# Fitting a helical minibinder to a galectin

The target, a mammalian galectin, posed a problem of mixed chemistry. The site lay across beta strands and adjoining loops, where exposed nonpolar side chains sat among both positive and negative charges. Covering such a surface can shield greasy groups from water, but it also takes water away from charged groups, a cost that new polar partners have to repay.

Target sequence: MAGSFNVPHRTSLPEGIRVGTVLRIRGLVPDKAGRFYVNLLCSEEPGSDAALHFNPRLDESTVVFNSLERGTWGAEERGSGIPFQRGQPFDVLLIATEDGFKAVIADSEYHHFRYRIPPGRVRALEVGGDLQLELVKIF

Starting minibinder, 63 residues: MSAEEIEREFRELLREFLAEPMRRLERAARSGDPRAYRKRAEAVEELYRLAFNIFLKQLAREQ

Here is the predicted structure of the unmutated complex.
């Protein structure tokens, strides 16, 4: 309950991400939401690299996936459609597979983002932007 | 889609979600630490439920 109002939120991932790691993020998209994000960060310091930037954009009707290395964004990848709605809850799984992060949204596979940065370098999960956060869980 | 194909798809999904969690559960069982065992068992149960929900969604879309 208190966590659903504390955005941006960070969870430490001191052992990084291995094949088979499942990250679950649940929340609510506010009525006037533009965008929110989930970052898989390589350090807890400002300016950290991001192994994954997962960015639902209600204002562009798509989800953008990218990486950030030494301050430079990589090539954007965009999924098909926008499986989020303003005013509605959501349930996102980010699954570390052998060769990338698989995003499953509302129990449907949405996009597969091939690794650009080794997932073992991840040290933190950050969730921010236009959302009400209800749950963050690492399996 | 045949029953055999449906079963195979579900097994592949379960392997994706549960292969490593099941190995951790086995290690916890061998350790003799009942708190570690219960923690790992609870994670396996939850991951199974998540995988099952995904499977049901996939099955409904293939009809």
């Amino acid at each position: 309950m208190a966590g659903s109002f504390n955005v941006p939120h960070r969870t430490s991932l001191p052992e990084g991400i291995r094949v088979g790691t499942v990250l679950r993020i649940r929340g609510l998209v506010p009525d006037k939401a533009g965008r929110f994000y989930v970052n898989l960060l390589c350090s807890e310091e400002p300016g950290s690299d991001a192994a994954l930037h997962f960015n639902p954009r209600l204002d562009e009707s798509t989800v953008v996936f990218n990486s950030l290395e030494r301050g430079t964004w990589g090539a954007e990848e965009r999924g098909s459609g926008i499986p989020f709605q303003r005013g509605q809850p959501f349930d996102v799984l980010l699954i570390a597979t052998e060769d990338g992060f698989k995003a499953v949204i509302a129990d449907s596979e949405y996009h597969h983002f091939r690794y650009r940065i080794p997932p073992g370098r991840v040290r933190a999960l950050e969730v921010g932007g236009d959302l009400q956060l209800e749950l963050v869980k690492i399996f | 889609m045949s029953a055999e194909e449906i079963e195979r798809e579900f097994r592949e999904l379960l392997r994706e979600f549960l292969a490593e969690p099941m190995r951790r559960l086995e290690r916890a069982a061998r350790s003799g630490d009942p708190r570690a065992y219960r923690k790992r068992a609870e994670a396996v149960e939850e991951l199974y439920r998540l995988a099952f929900n995904i499977f049901l969604k996939q099955l409904a879309r293939e009809q």

All structures and binding effects described here were computed, and none was measured.

In the starting model, binder F17 on helix 1 and L47, L50 and I54 on helix 2 covered a patch formed by target V22, L93, I95, V104 and F139. Around them, binder E16 paired with target K102, and binder E46 with target R24 and K137. Binder K57 and R61 hydrogen-bonded to the target's A106 backbone and S108, respectively. Each round put two mutations into the parent sequence, meaning the best design up to that point.

## Round 1: E20->R and A43->H

As far as predicted binding went, E20->R with A43->H was beneficial. On helix 1, binder E20 had only grazed target V19, whereas arginine lay against target G20, despite the nearby positive charge of target R18. On helix 2, alanine had scarcely reached target F139, and histidine rested against it.

Both new side chains plausibly widened the covered surface, although binder F17 lost its contact with target V22. Neither could be credited alone, and both entered the parent sequence.

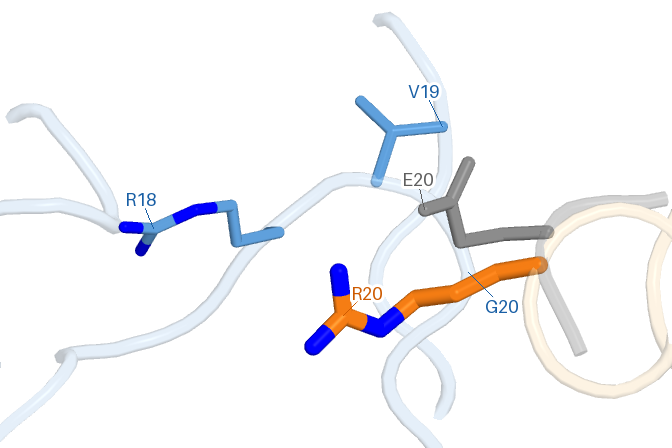
Binder E20->R, with the old side chain in gray, the new one in orange, and target R18, V19 and G20 in blue. Throughout, dashed lines are the polar contacts of just the one model drawn; the description keeps to bonds found in a majority of the models.

## Round 2: E46->Y and K57->A

E46->Y and K57->A, applied to helix 2, yielded a far looser binder in the prediction. In the parent, E46 formed salt bridges with target R24 and K137, while K57 hydrogen-bonded to the backbone of target A106 and lay along target D107.

The variant could not be placed reliably, so its contacts were unknown. Tyrosine lacks the negative charge and alanine the side-chain hydrogen-bond donor, so either loss may have mattered. The parent was kept.

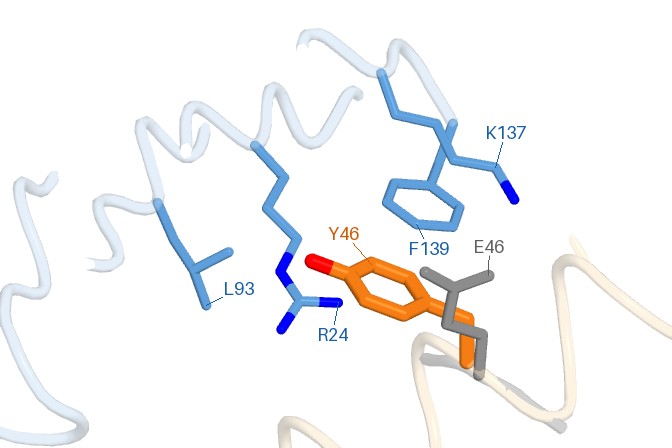
Binder E46->Y, superimposed on the parent's pose, with target R24, L93, K137 and F139.

## Round 3: E16->D and K57->T

The computed change in binding for E16->D with K57->T was a large decrease. Binder E16 had touched target I95 and paired with target K102. The variant sat differently, with D16 pairing with target R24 near the like-charged target D91, and T57 finding no lasting partner.

Aspartate keeps glutamate's charge but is a carbon shorter, and threonine is much shorter than lysine, so lost reach may have undone the original arrangement. Neither mutation was retained.

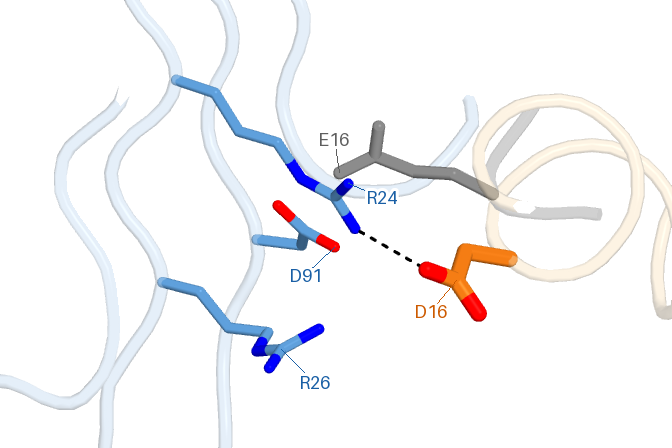
Binder E16->D, with the parent superimposed on the variant's pose, beside target R24, R26 and D91.

## Round 4: E12->R and I54->V

The variant carrying E12->R and I54->V was predicted to engage the target more strongly than the parent did. Binder E12, on helix 1, had made no persistent contact, but arginine formed a salt bridge with target E109, though it also approached the positive target K102. On helix 2, valine kept isoleucine's contact with target D107 and gave up target V104.

The charge reversal may have suited the acidic partner, and the smaller valine may have let the helices settle differently. Both were carried forward.

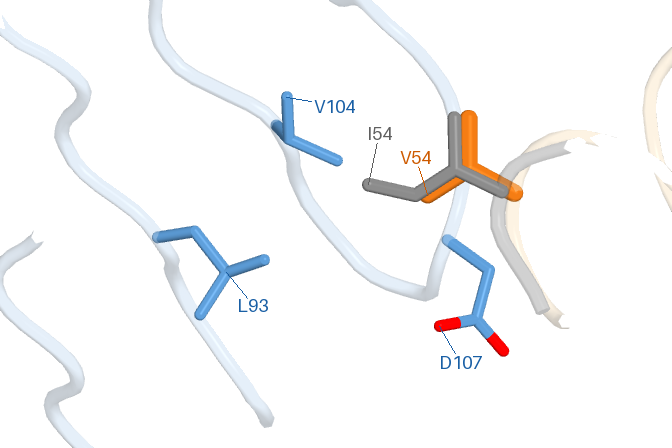
Binder I54->V with target L93, V104 and D107.

## Round 5: R24->G and L50->F

After binder mutations R24->G and L50->F, modelled binding deteriorated sharply. L50 had rested on target R24 and L93, whereas F50, in a changed pose, met target G20, V22, I95 and T97. Binder position 24 went from brushing target F139 to brushing target D107.

The aromatic ring may have been too bulky for leucine's place, and glycine, which tends to destabilize helices, may have loosened helix 1. The parent sequence stood.

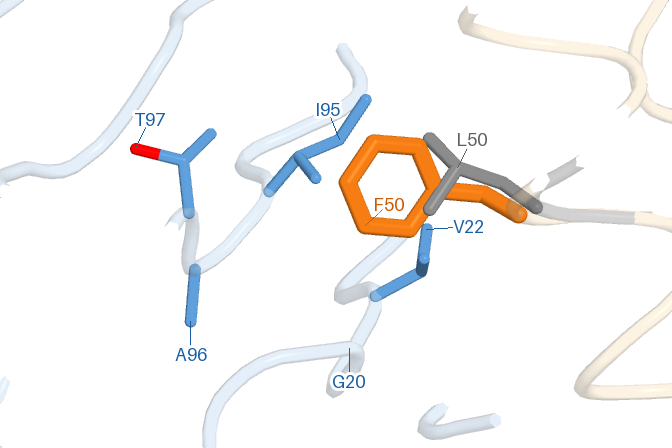
Binder L50->F, with the parent superimposed on the variant's pose, beside target G20, V22, I95, A96 and T97.

## Round 6: K57->L and Q58->Y

For predicted binding, K57->L with Q58->Y was severely detrimental. No dependable pose emerged for this helix 2 variant. In the parent, Q58 only skimmed target E109, while K57 held the target loop at A106 and D107.

Leucine can imitate the greasy stem of lysine but cannot replace its hydrogen bond. That was a plausible cause, though the bulky tyrosine could also have interfered. Both were discarded.

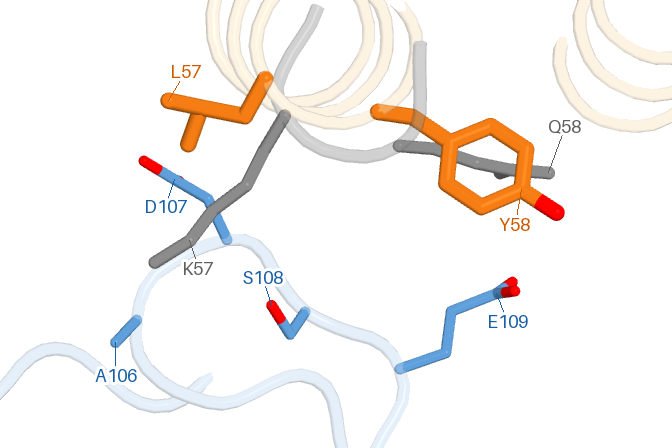
Binder K57->L and Q58->Y, superimposed on the parent's pose, with target A106, D107, S108 and E109.

## Round 7: E9->Y and R61->K

Introducing E9->Y and R61->K yielded a binder computed to be about equivalent to the parent. Binder E9, on helix 1, had lacked a regular partner, and tyrosine hydrogen-bonded to target E109. On helix 2, lysine preserved arginine's hydrogen bond to target S108.

Meanwhile, binder R12 lost its salt bridge to target E109, so one interaction may simply have replaced another. The parent was unchanged.

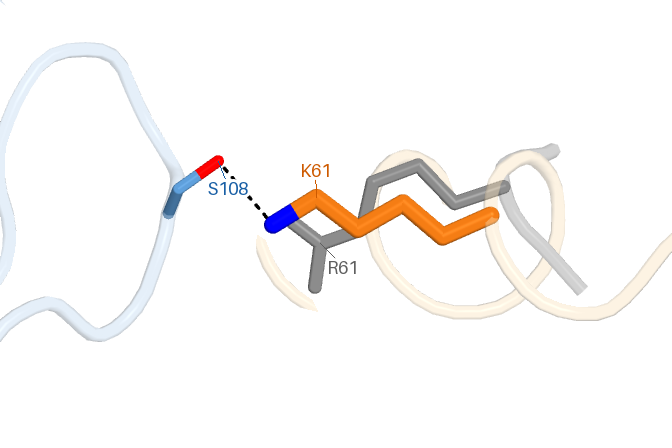
Binder R61->K with target S108.

## Round 8: R20->K and L47->D

The predicted effect of R20->K with L47->D was a steep fall in binding. In the parent, R20 lay on target G20 and hydrogen-bonded to the backbone of target F139, while L47 covered target V22 and F139. The variant's placement was too uncertain to read.

Aspartate at 47 was the likelier culprit, since burying a charge against nonpolar groups is costly, but lysine might also have missed arginine's hydrogen bond. Neither was adopted.

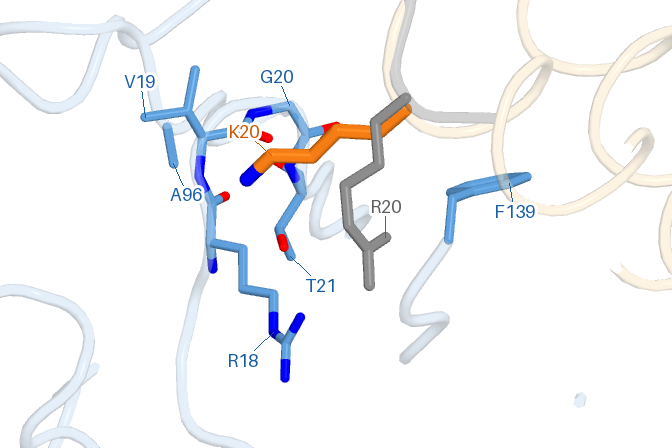
Binder R20->K, superimposed on the parent's pose, with target R18, V19, G20, T21, A96 and F139.

## Round 9: E42->G and H43->D

With E42->G and H43->D, the binder was expected to engage the target about as strongly as the parent did. Position 42, on helix 2, had no sustained contact either way. D43 still leaned on target F139 and added a salt bridge to target K137, and binder N53 came against target D107.

An exposed salt bridge often gains little over contact with water, and glycine may have cost some helix stability. The parent remained in place.

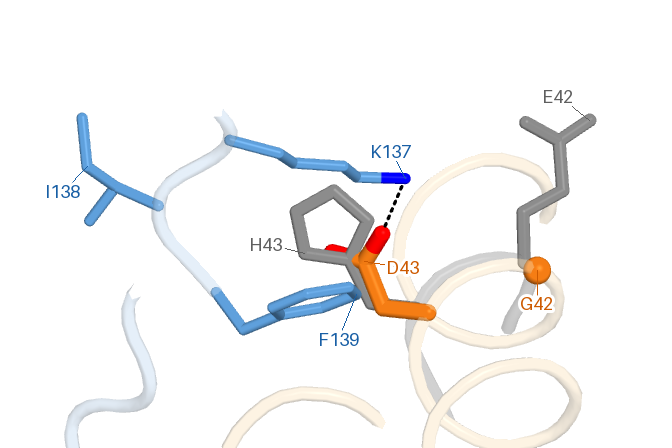
Binder H43->D and E42->G with target K137, I138 and F139.

## Round 10: F17->G and K57->R

Predicted binding deteriorated after F17->G and K57->R. The ring of binder F17 had covered target L93 and I95, whereas glycine made only glancing contact with target G20 and V22. Arginine at 57 stayed against target D107 but lost the hydrogen bond to the target's A106 backbone.

Keeping the positive charge thus did not preserve that bond, and removing the ring probably left nonpolar surface uncovered. The pair was rejected.

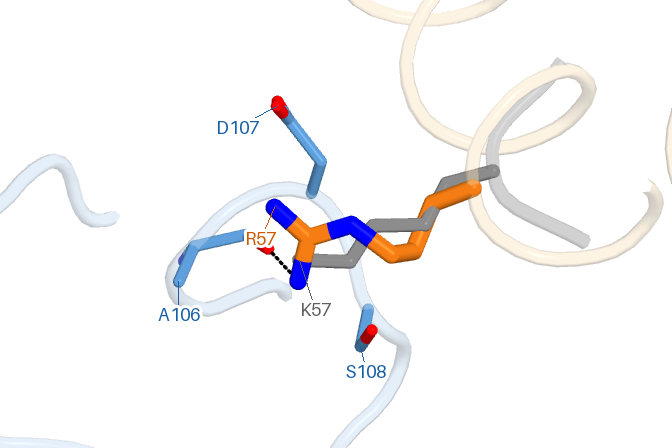
Binder K57->R with target A106, D107 and S108.

## Round 11: R12->S and L13->F

In terms of modelled binding, R12->S with L13->F was strongly detrimental. Serine gave up the salt bridge to target E109, which binder L13 had also just reached, and neither new helix 1 residue held a stable contact.

Elsewhere, binder F17 lost target L93, suggesting that the larger residue at 13 disturbed its neighbours. The salt bridge alone seemed an insufficient explanation, since it had also vanished in round 7 without a net penalty. The parent was retained.

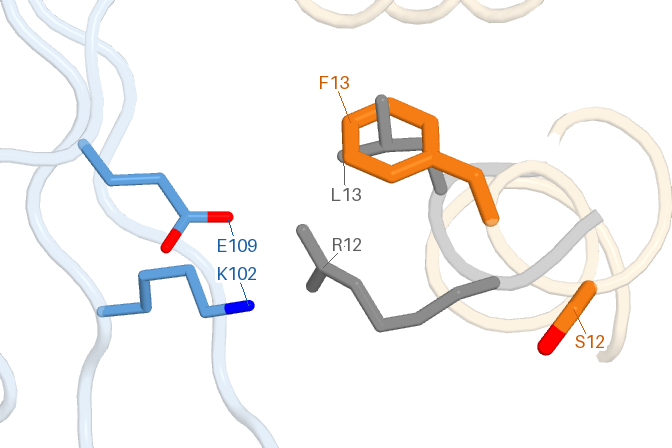
Binder R12->S and L13->F with target K102 and E109.

## Round 12: R20->Y and E46->Q

R20->Y together with E46->Q gave a binder predicted to be looser. Tyrosine lay against target R18 and G20 and hydrogen-bonded to the former, but lacked arginine's bond to the target's F139 backbone. Glutamine still touched target F139, yet offered only a hydrogen bond to target K137 in place of the salt bridges to target R24 and K137.

Because glutamine is close to glutamate in shape, the result suggested a role for charge at 46, though the tyrosine may have contributed. Neither mutation was kept.

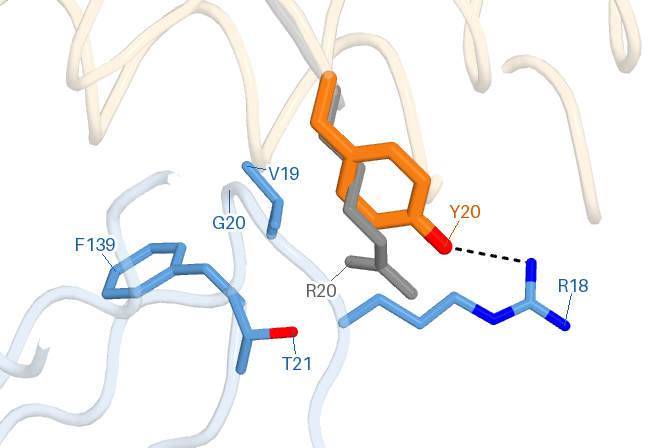
Binder R20->Y with target R18, V19, G20, T21 and F139.

## Round 13: L47->M and V54->I

For L47->M with V54->I, the computed change was a large decrease in binding. Methionine touched target V22 and F139 just as leucine had, and isoleucine regained target V104. Binder L50 shifted from target R24 toward target F139, and binder E16 no longer pressed against target K102.

These modest rearrangements did not explain so large a drop. The parent sequence stayed as it was.

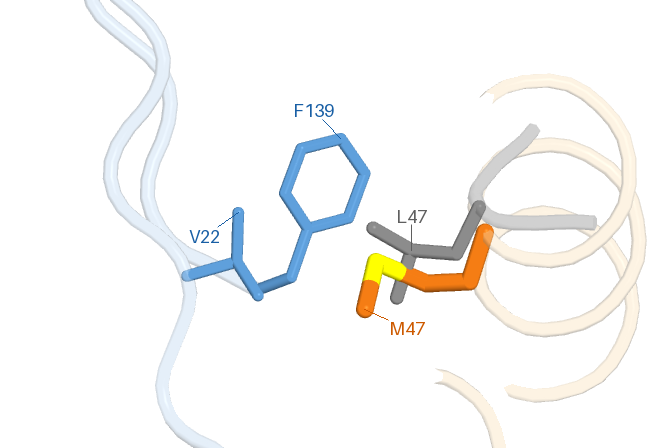
Binder L47->M with target V22 and F139.

## Round 14: H43->A and V54->I

The H43->A and V54->I variant engaged the target less strongly than the parent did, according to the prediction. Both mutations restored starting residues. Alanine nearly lost touch with target F139, while isoleucine again reached target V104 as well as D107.

Isoleucine at 54 had now appeared in successive weaker variants, hinting that valine fitted better despite touching less, although it was never changed alone. The parent kept H43 and V54.

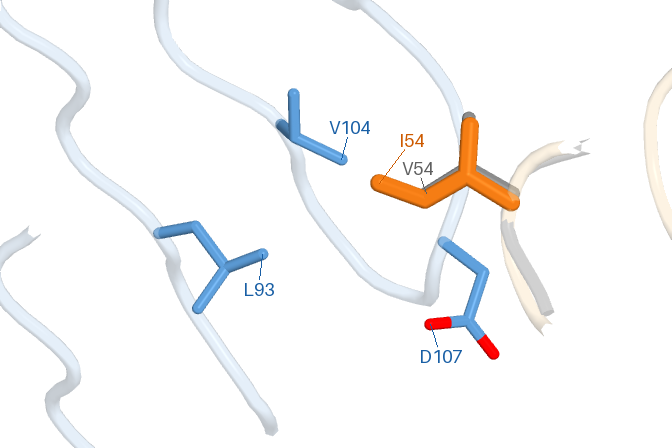
Binder V54->I with target L93, V104 and D107.

## Round 15: E9->Y and P21->A

Modelled binding improved after E9->Y and P21->A. Tyrosine again gave position 9 a hydrogen bond to target E109. Binder P21 had lightly touched target G20, and alanine made no lasting contact.

The same tyrosine had brought no net gain alongside R61->K in round 7, which pointed toward P21->A without isolating it. Proline cannot donate a backbone hydrogen bond, so alanine may have steadied helix 1. Both mutations joined the parent sequence.

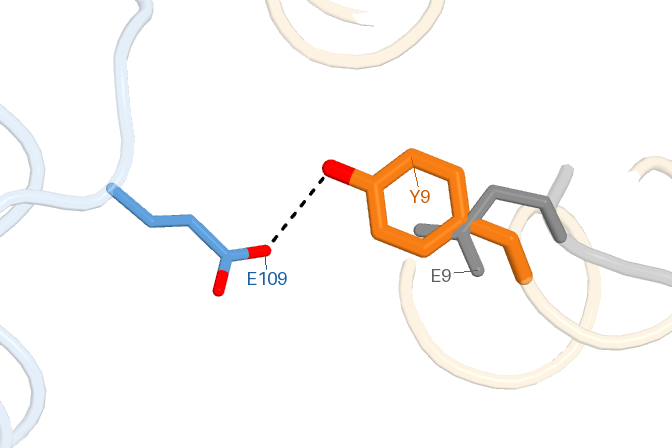
Binder E9->Y with target E109.

## Round 16: F17->L and L47->M

Where predicted binding was concerned, F17->L with L47->M was detrimental. Leucine at 17 kept target I95 but no longer reached target L93. Methionine retained target V22 and F139, while binder E46 lost its salt bridge to target K137.

Binder L50 also left target R24, as in the earlier methionine variant. Both thinner coverage at 17 and disturbed packing around 47 were therefore plausible causes. Neither mutation went forward.

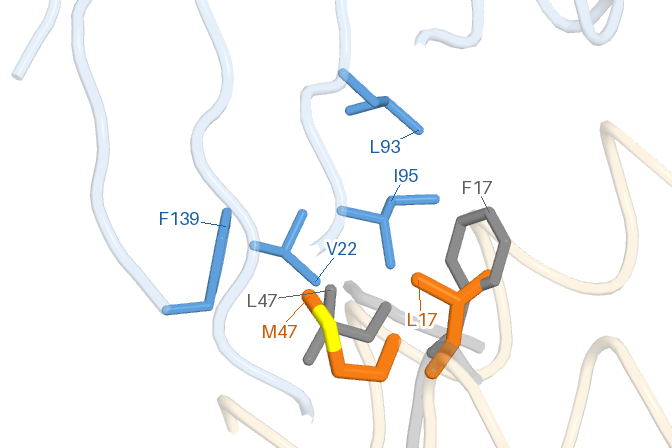
Binder F17->L and L47->M with target V22, L93, I95 and F139.

## Round 17: V54->Y and K57->D

V54->Y and K57->D, applied to the parent, yielded a much looser predicted binder. V54 and K57 had both rested on target D107, and the variant had no trustworthy pose.

In the parent's arrangement, aspartate would have faced a like charge and lacked a donor for the target's A106 backbone, while tyrosine might have crowded the same loop. Both were dropped.

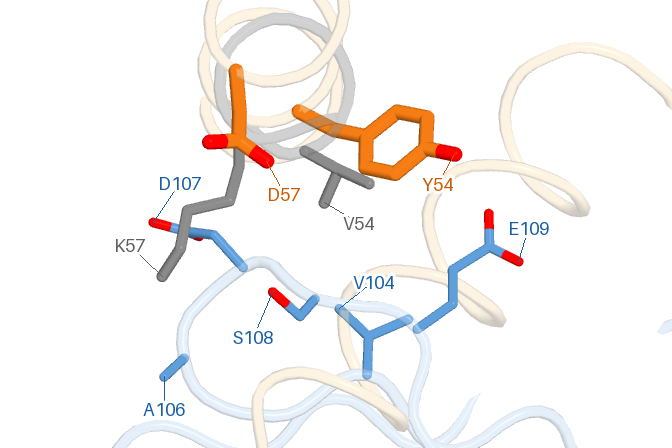
Binder V54->Y and K57->D, superimposed on the parent's pose, with target V104, A106, D107, S108 and E109.

## Round 18: H43->F and R61->T

The computed change in binding for H43->F with R61->T was essentially none. Phenylalanine lay against target K137 and F139, as histidine did in this parent. Binder R61 by now only grazed target S108, and threonine had no steady partner.

One ring apparently substituted for another, and little seemed left to lose at 61. The parent was kept.

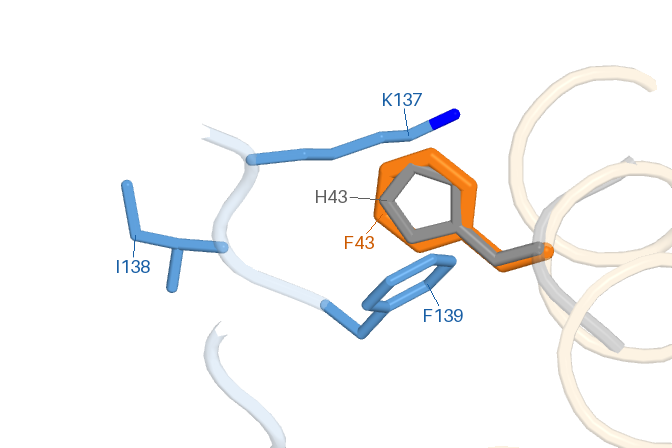
Binder H43->F with target K137, I138 and F139.

## The resulting design and the target's preferences

The best design came from round 15 and carried E9->Y, E12->R, E20->R, P21->A, A43->H and I54->V. It was predicted to bind far better than the starting design, with a confidently modelled interface.

Final sequence: MSAEEIERYFRRLLREFLARAMRRLERAARSGDPRAYRKRAEHVEELYRLAFNVFLKQLAREQ

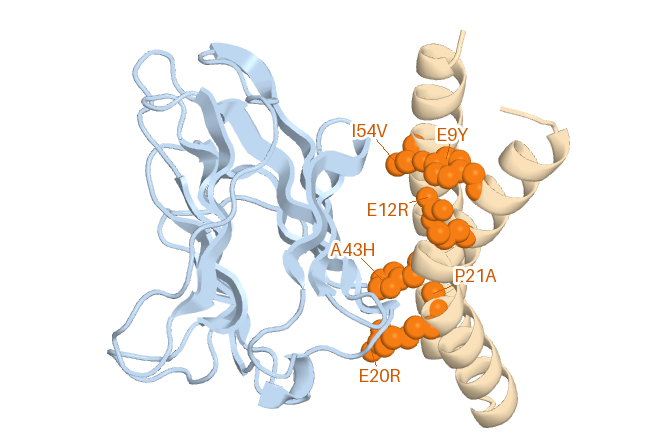
The whole final complex, with the target in pale blue, the binder in pale orange, and side chains that differ from the start as orange spheres.

Because mutations came in pairs, preferences at single positions remained inferences. At the centre, the predictions favored binder F17 over target L93 and I95, L47 against target V22 and F139, and L50 against target R24 and L93. Around that core they favored polar side chains of the right charge and reach: E16 for target K102, E46 for target R24 and K137, and K57 for the target loop at A106 and D107. Every variant that replaced K57 had weaker predicted binding.

At the binder's rim, the predictions favored arginine at 12 and 20, a compact valine at 54, and alanine at 21 together with tyrosine at 9. Position 43 accepted histidine, aspartate or phenylalanine, all of which reached target F139, and position 61 tolerated lysine or threonine. The changes to avoid, on these predictions, were shortening 16 or 17, neutralizing 46, putting aspartate or methionine at 47, enlarging 13, 50 or 54, and giving up the lysine at 57.